# Mutating a minibinder against a bacterial sugar isomerase

The target is a bacterial dTDP-6-deoxy-3,4-keto-hexulose isomerase: MVKIHPLADVQSENIGDGTQIWQYCVVLENAVIGKNCNINCQVLIENDVVIGDEVTIKPGVQVWDGVTLEDDVFVGPNVTFTNDLFPKSKNLSFELKRTLIKKGASIGANATILAGITVGENALIGAGSVLTKDVPANEIWVGNPAKFFKKLEND

The starting design is a 73-residue minibinder: GKERDRAIADALIALVERLAAENAGNPRLVRFGRFIVSAIQEFEEALDDPDDDSGITAQDMVNLAVLYVDYVN

This is the structural model for those sequences.
Amino acid sequence: MVKIHPLADVQSENIGDGTQIWQYCVVLENAVIGKNCNINCQVLIENDVVIGDEVTIKPGVQVWDGVTLEDDVFVGPNVTFTNDLFPKSKNLSFELKRTLIKKGASIGANATILAGITVGENALIGAGSVLTKDVPANEIWVGNPAKFFKKLEND
Amino acid sequence: GKERDRAIADALIALVERLAAENAGNPRLVRFGRFIVSAIQEFEEALDDPDDDSGITAQDMVNLAVLYVDYVN
């Protein structure tokens, strides 16, 4: 079953078995969350959000509309996702840029993910990094702006 | 300087190895720790390369270790 802390405000029914949602989380009605996730306290999950299975989100993260977190993703505390909506839009049009964090990627604490970025499978993003462009699969990126450091290999 | 950076890298490797050992029963945590140690060792080796112009810093290694600490916790 899904474990929802009494102090969380979870409006979505699209949540997989084994998922735990801790205190002071807000999960909006249309969010989709897979199985066996660990959603730590003080996390906001908006409507146009898809989260896969086995995802861990540490405290203080806002998962805005347009973000997809695939299976086995780890999001460290206070990671900042962004989008290009407000406040610069003074006209009637706006554009939501979609962010995709692919399977198995890990994002370090306080990293900033600019709108529209794809982080590849199993990528490791050092804490405090500012991602300004896509990160390929199986790479370690660090810094502000984030840059390639090392390919993940077992040899 | 390079001596300070090497001391930082050595301390970070020791920290990551200790955390991995404390979680030896979890293969995923052990493997992740190995990736982090390997990365910090590569940084440490680059300190001896006079042609290295990567811009990778000791702070970047601290930030990789922080990722691992949060992952383990």

The binder lays its second and third helices across strands and loops of the target. Helix 2 meets target Leu124, Phe149, Lys150 and Leu152, while helix 3 runs from target Val142 and Ile140 past Ala127 to Phe74 and Pro77. The loop between the helices reaches target Lys147.

All structures and changes in binding here are computed, not measured. Each round mutates the template, meaning the best binder so far, and is judged against it.

## Round 1: Leu64 to Trp

Should we expect Leu64 to Trp to boost binding?

Result: No, expect a steep decline.

In the template, Leu64 on helix 3 nestles against target Ile140, Val142 and Phe149. With tryptophan, the binder has no reliably predicted position on the target. The double ring is probably too big for this hydrophobic patch.

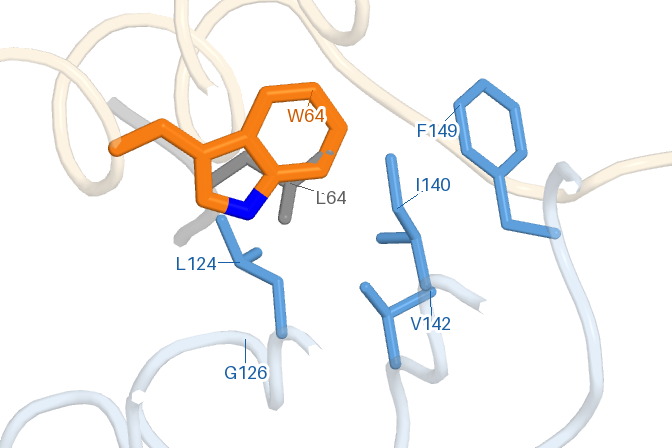
Leu64 to Trp, with the old side chain in gray, the new one in orange, and target residues including Ile140, Val142 and Phe149 in blue. Throughout, dashed lines are the polar contacts of just the one model drawn; some don't hold up in repeat predictions, and the text doesn't count them.

## Round 2: Leu64 to Thr, Leu67 to Pro

Does pairing Leu64 to Thr with Leu67 to Pro help, hurt or do neither?

Result: It hurts predicted binding badly.

Thr64 keeps target Ile140 but loses Val142 and Phe149. A turn further along, Pro67 keeps target Gly108 and Leu124 but loses Phe74 and Ser106. Both replacements cover less surface, and proline may distort the helix, so either could be responsible.

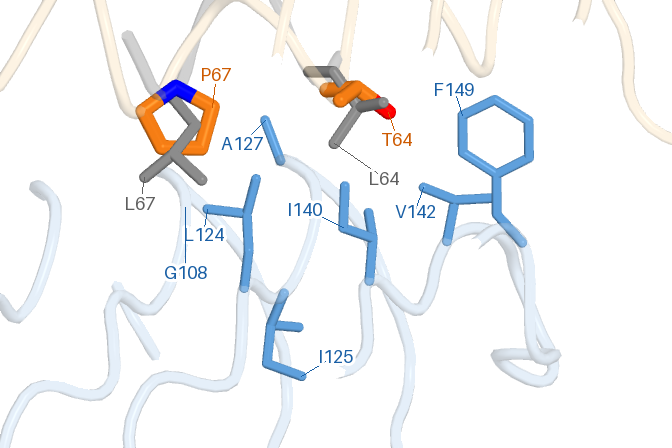
Leu64 to Thr and Leu67 to Pro, near target Gly108, Leu124, Ile140 and Phe149.

## Round 3: Val66 to Leu

Is the Val66 to Leu variant better, worse or a tie?

Result: A predicted tie, so valine stays.

Either side chain rests on target Ala127 from helix 3. Leucine's extra carbon finds no new partner, which may be why it adds nothing.

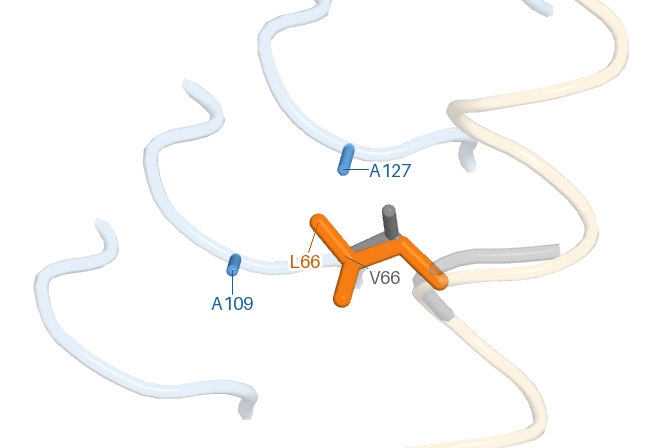
Val66 to Leu, beside target Ala109 and Ala127.

## Round 4: Ala39 to Ile

If the budget covers only variants that improve binding, does Ala39 to Ile qualify?

Result: It doesn't; predicted binding falls sharply.

Ala39 on helix 2 sits against target Phe149, and the isoleucine variant fails to dock convincingly. Alanine's lone methyl group probably permits a close approach that a branched side chain blocks.

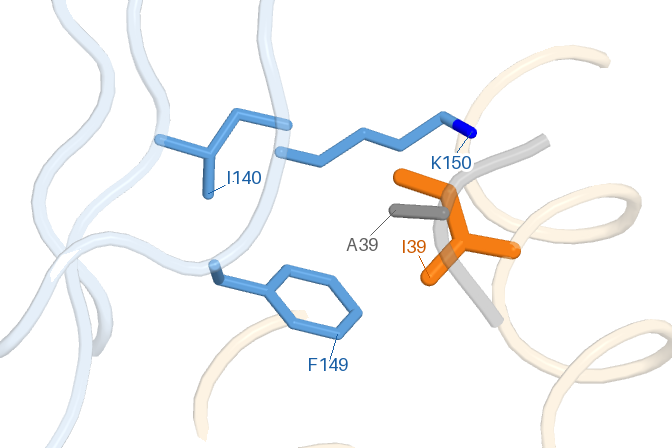
Ala39 to Ile, with target Ile140, Phe149 and Lys150.

## Round 5: Ala39 to Gln, Asp70 to Thr

What's the likely effect of Ala39 to Gln with Asp70 to Thr?

Result: Likely a large loss in binding.

The template's Ala39 touches target Phe149, and its Asp70, late in helix 3, touches target Phe74 and Pro77. The variant gives no dependable complex. Crowding at position 39 would fit round 4, though the threonine may contribute too.

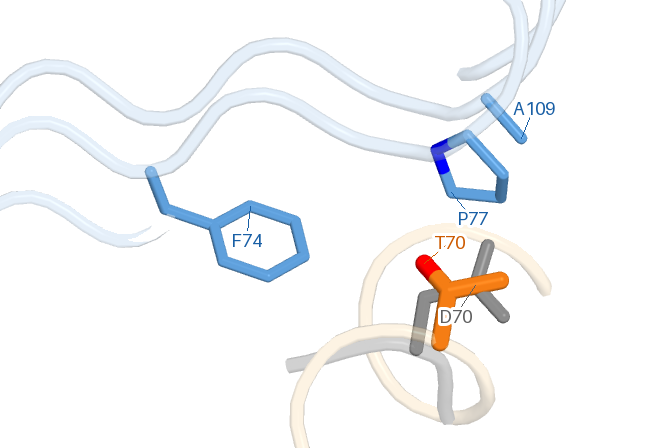
Asp70 to Thr, near target Phe74, Pro77 and Ala109.

## Round 6: Val66 to Glu, Tyr71 to Arg

A quick check on Val66 to Glu plus Tyr71 to Arg: gain, loss or wash?

Result: A predicted wash, and neither is kept.

Glu66 lies against target Ala127, as valine does. Arg71 preserves tyrosine's contact with target Phe74 and adds a hydrogen bond to target Ser106, while binder Leu64 slips off target Val142. These changes may offset each other. Both helix 3 positions seem to tolerate charge, at least in combination.

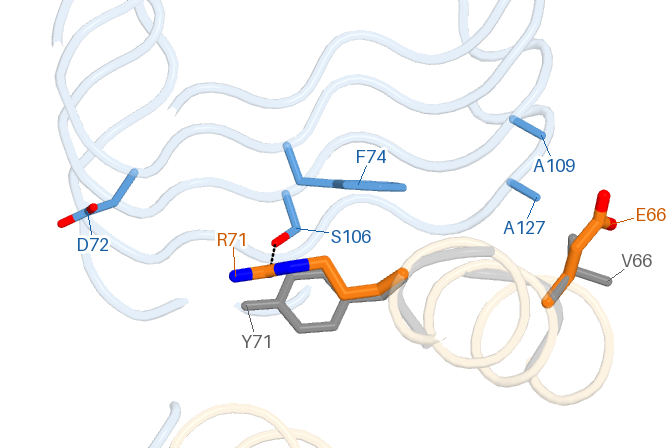
Val66 to Glu and Tyr71 to Arg, with target Asp72, Phe74, Ser106 and Ala127.

## Round 7: Asn63 to Thr

Should we expect stronger binding from Asn63 to Thr?

Result: No, expect a decline.

Asn63 on helix 3 hydrogen-bonds to the backbone of target Ala127 through both its own backbone and its side chain. Threonine keeps the backbone bond but loses the other, probably for lack of reach. New packing, of Thr63 on target Gly126 and binder Ala39 on target Lys150, apparently cannot compensate.

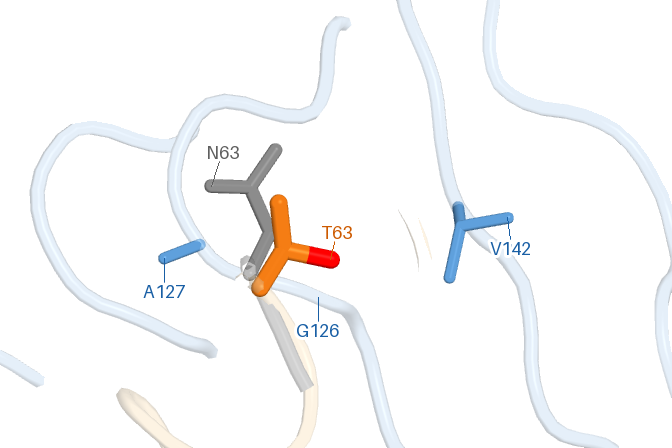
Asn63 to Thr, beside target Gly126, Ala127 and Val142.

## Round 8: Ala39 to Asp, Glu42 to Tyr

How does Ala39 to Asp with Glu42 to Tyr rate: helpful, harmful or neutral?

Result: Very harmful to predicted binding.

In the template, Ala39 meets target Phe149, and Glu42, a turn along helix 2, forms a salt bridge with target Lys150. No trustworthy arrangement emerges for the variant. Pressing a charge against an aromatic ring is plausibly costly, but that cannot be separated from removing the salt bridge.

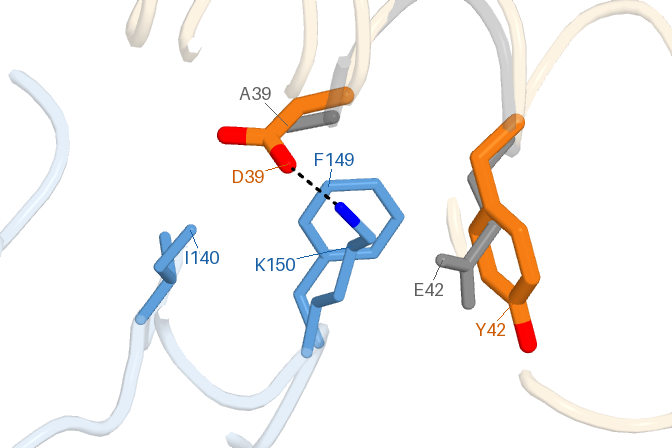
Ala39 to Asp and Glu42 to Tyr, near target Ile140, Phe149 and Lys150.

## Round 9: Asp70 to Met

Which tag fits Asp70 to Met: better, worse or tie?

Result: Worse, by prediction.

Aspartate contacts target Phe74 and Pro77, whereas methionine holds only Pro77. Binder Phe32 also loses touch with target Ser106. Despite the nonpolar neighbors, a longer, greasier side chain appears to fit less well.

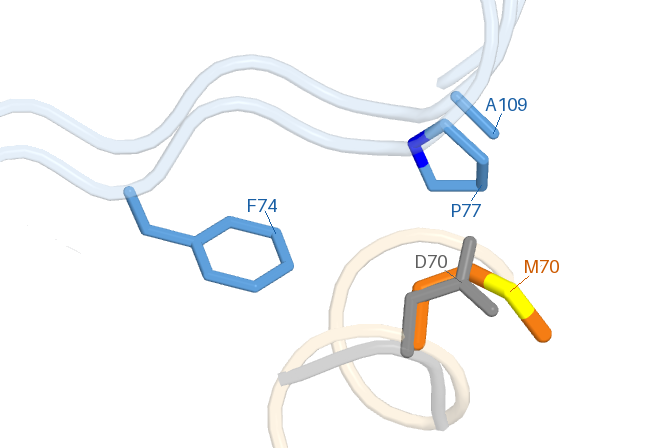
Asp70 to Met, with target Phe74, Pro77 and Ala109.

## Round 10: Ile36 to Tyr, Leu64 to Ser

Does Ile36 to Tyr with Leu64 to Ser qualify for a budget reserved for improvements?

Result: It doesn't; computed binding drops a long way.

Ile36 on helix 2 only grazes target Leu124, while binder Leu64 covers target Ile140, Val142 and Phe149. The variant cannot be placed with confidence. Serine is probably too small and polar to stand in for leucine, and tyrosine may add crowding.

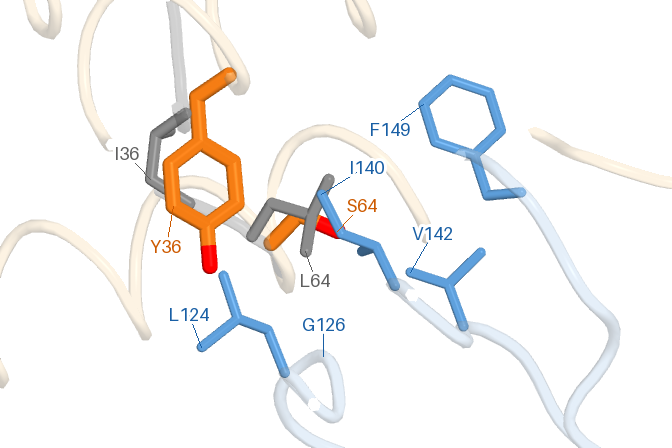
Ile36 to Tyr and Leu64 to Ser, near target Leu124, Ile140, Val142 and Phe149.

## Round 11: Leu67 to Tyr

What is Leu67 to Tyr likely to do?

Result: It likely causes a severe loss in binding.

Leu67 fits among target Phe74, Ser106, Gly108 and Leu124. With tyrosine, the prediction settles on no clear binding mode. The space seems too tight for a long, rigid ring tipped with a hydroxyl.

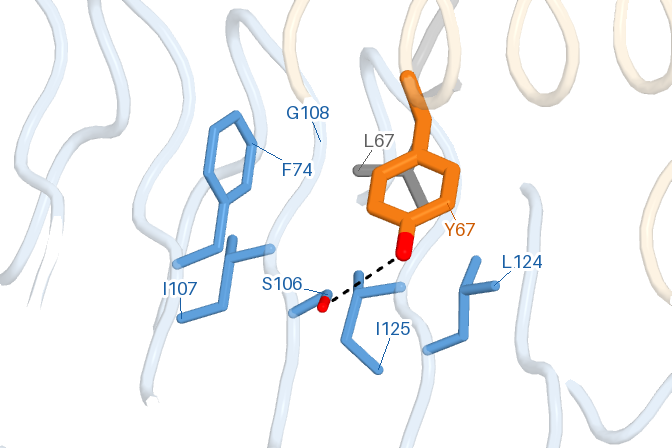
Leu67 to Tyr, among target Phe74, Ser106, Gly108 and Leu124.

## Round 12: Phe35 to Asp

Is Phe35 to Asp a gain, a loss or a wash?

Result: A predicted gain, and this variant becomes the template.

Both side chains contact target Leu152 from helix 2. Binder Ala39 picks up target Lys150, but it also does so in rounds 2 and 7, which fare worse, so the contacts don't explain the gain. Perhaps this spot is exposed enough to water to prefer a charge over a ring.

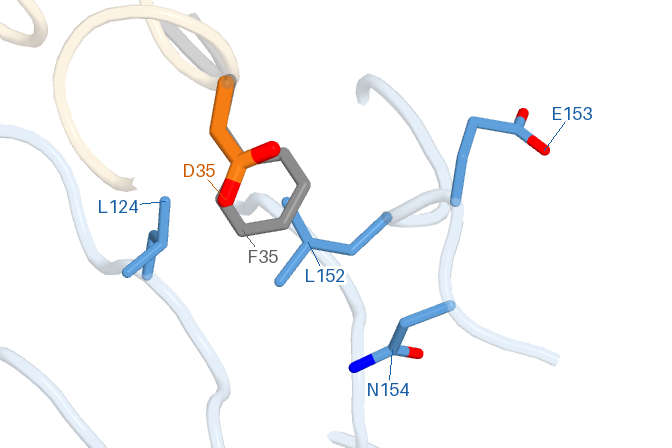
Phe35 to Asp, beside target Leu152, Glu153 and Asn154.

## Round 13: Leu12 to Asn, Phe32 to Met

Should we expect a boost from Leu12 to Asn with Phe32 to Met?

Result: Yes, a boost is likely, and both join the template.

Position 12 on helix 1 has no lasting contact with the target before or after. On helix 2, Met32 keeps target Leu124 and gives up Ser106. Binder Leu67 regains its starting contact with target Leu124, while binder Glu42 stops packing against target Lys150 but retains the salt bridge. Flexible methionine may let its neighbors settle, though neither mutation is tested alone.

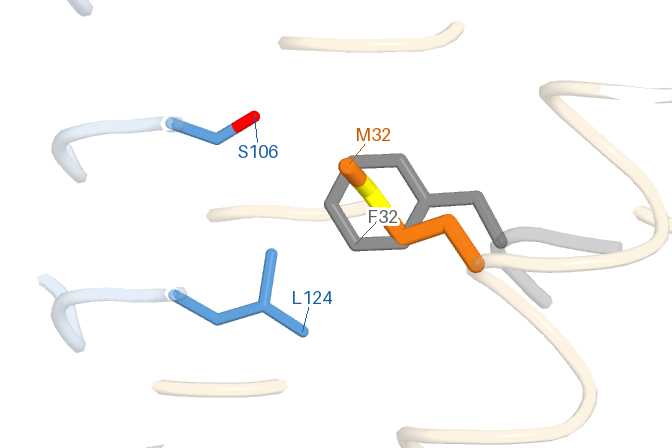
Phe32 to Met, with target Ser106 and Leu124.

## Round 14: Asp60 to Pro

Does Asp60 to Pro help, hurt or make no difference?

Result: It is predicted to hurt a great deal.

Proline, early in helix 3, still touches target Val142. However, the template's backbone hydrogen bonds from Ser54 and Gly55 to target Lys147 vanish, as does its salt bridge from Arg31 to target Asp155. Binder Ser38 and Glu42 gain contacts with target Lys150, evidently too little in return. Proline's rigid backbone may displace the preceding loop.

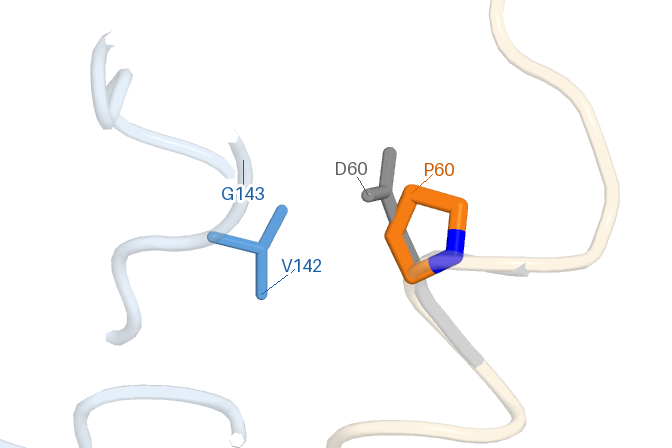
Asp60 to Pro, beside target Val142 and Gly143.

## Round 15: Gly55 to Tyr, Asp70 to Met

Better, worse or tie: where does Gly55 to Tyr with Asp70 to Met land?

Result: Far worse in the prediction.

In the loop, Tyr55 leans on target Lys147, but the backbone hydrogen bonds to that lysine from binder positions 54 and 55 disappear. So does the bridge from binder Arg31 to target Asp155. Met70 keeps both target Phe74 and Pro77 this time. The loop may need glycine's flexibility, although Met70 is unfavorable alone in round 9 and could share the blame.

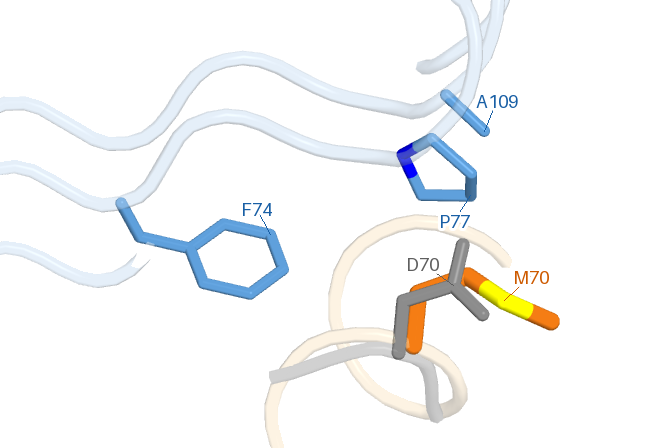
Asp70 to Met, near target Phe74, Pro77 and Ala109.

## Round 16: Leu29 to Lys, Glu42 to His

With money only for improved binders, does Leu29 to Lys plus Glu42 to His qualify?

Result: It qualifies; predicted binding rises, and both mutations enter the template.

Neither leucine nor lysine at position 29, on helix 2, steadily touches the target. His42 trades glutamate's salt bridge with target Lys150 for packing against both that lysine and target Phe149. A ring may suit this surface, with its aromatic group and lysine's long carbon chain, but Lys29 could also help indirectly.

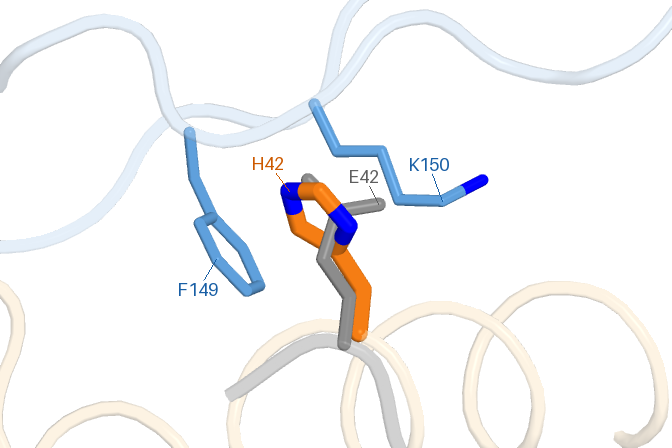
Glu42 to His, with target Phe149 and Lys150.

## Round 17: Ala39 to Val, Asp60 to Tyr

What effect is likely from Ala39 to Val with Asp60 to Tyr?

Result: Likely a major loss in binding, so the template stands.

Binder Ala39 and Asp60 rest on target Phe149 and Val142 respectively, and replacing both leaves the binder's placement uncertain. Even valine may be too large at position 39, though tyrosine's bulk could also interfere.

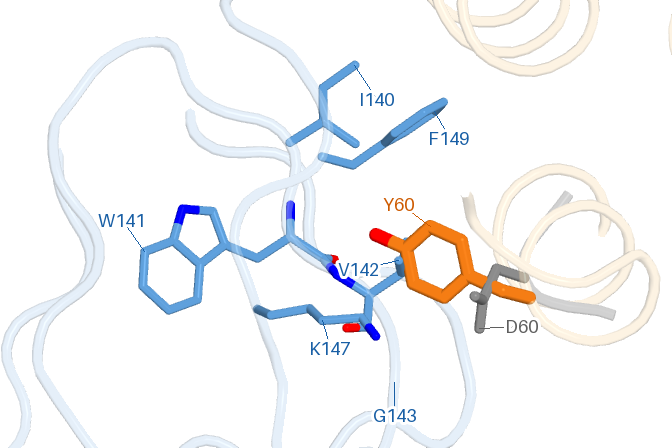
Asp60 to Tyr, overlaid on the template's pose, near target Trp141, Val142, Gly143 and Lys147.

## The final design

The best design comes from round 16 and carries Leu12 to Asn, Leu29 to Lys, Phe32 to Met, Phe35 to Asp and Glu42 to His. It is predicted to bind far better than the start, with a confidently modelled interface.

Its sequence is: GKERDRAIADANIALVERLAAENAGNPRKVRMGRDIVSAIQHFEEALDDPDDDSGITAQDMVNLAVLYVDYVN

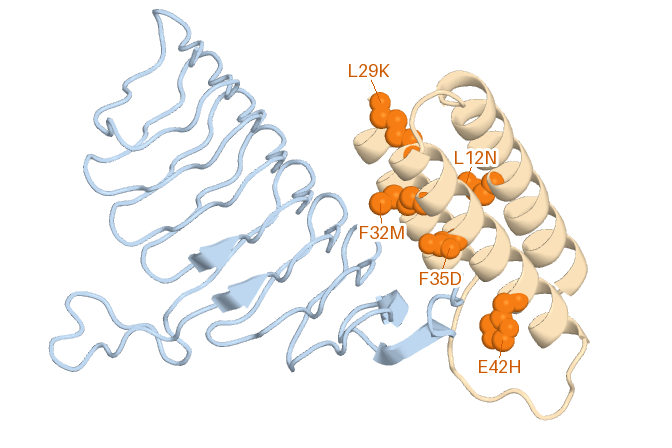
The final complex, with the target in pale blue, the binder in pale orange and side chains that differ from the start as orange spheres.

## What this target wants from a binder

The predictions favor a closely fitted hydrophobic center: binder Leu64 on target Ile140, Val142 and Phe149, binder Leu67 between target Phe74 and Leu124, and a small Ala39 against target Phe149. Every variant that alters one of these three fares far worse.

Around that center, they favor hydrogen bonds from binder Asn63 to target Ala127 and from the backbone of binder Ser54 and Gly55 to target Lys147. Position 70 does better with aspartate than methionine. The final model also has salt bridges from binder Arg28 and Arg31 to target Asp72 and Asp155 respectively, though neither arginine is tested.

Helix 2 appears to offer the most room for predicted gains: aspartate at 35 and, each with a companion mutation, methionine at 32 and histidine at 42. Positions 66 and 71 accept the changes tried without benefit. The predictions argue against anything larger than alanine at 39, big aromatics at 64 or 67, small polar residues at 64, and proline in helix 3.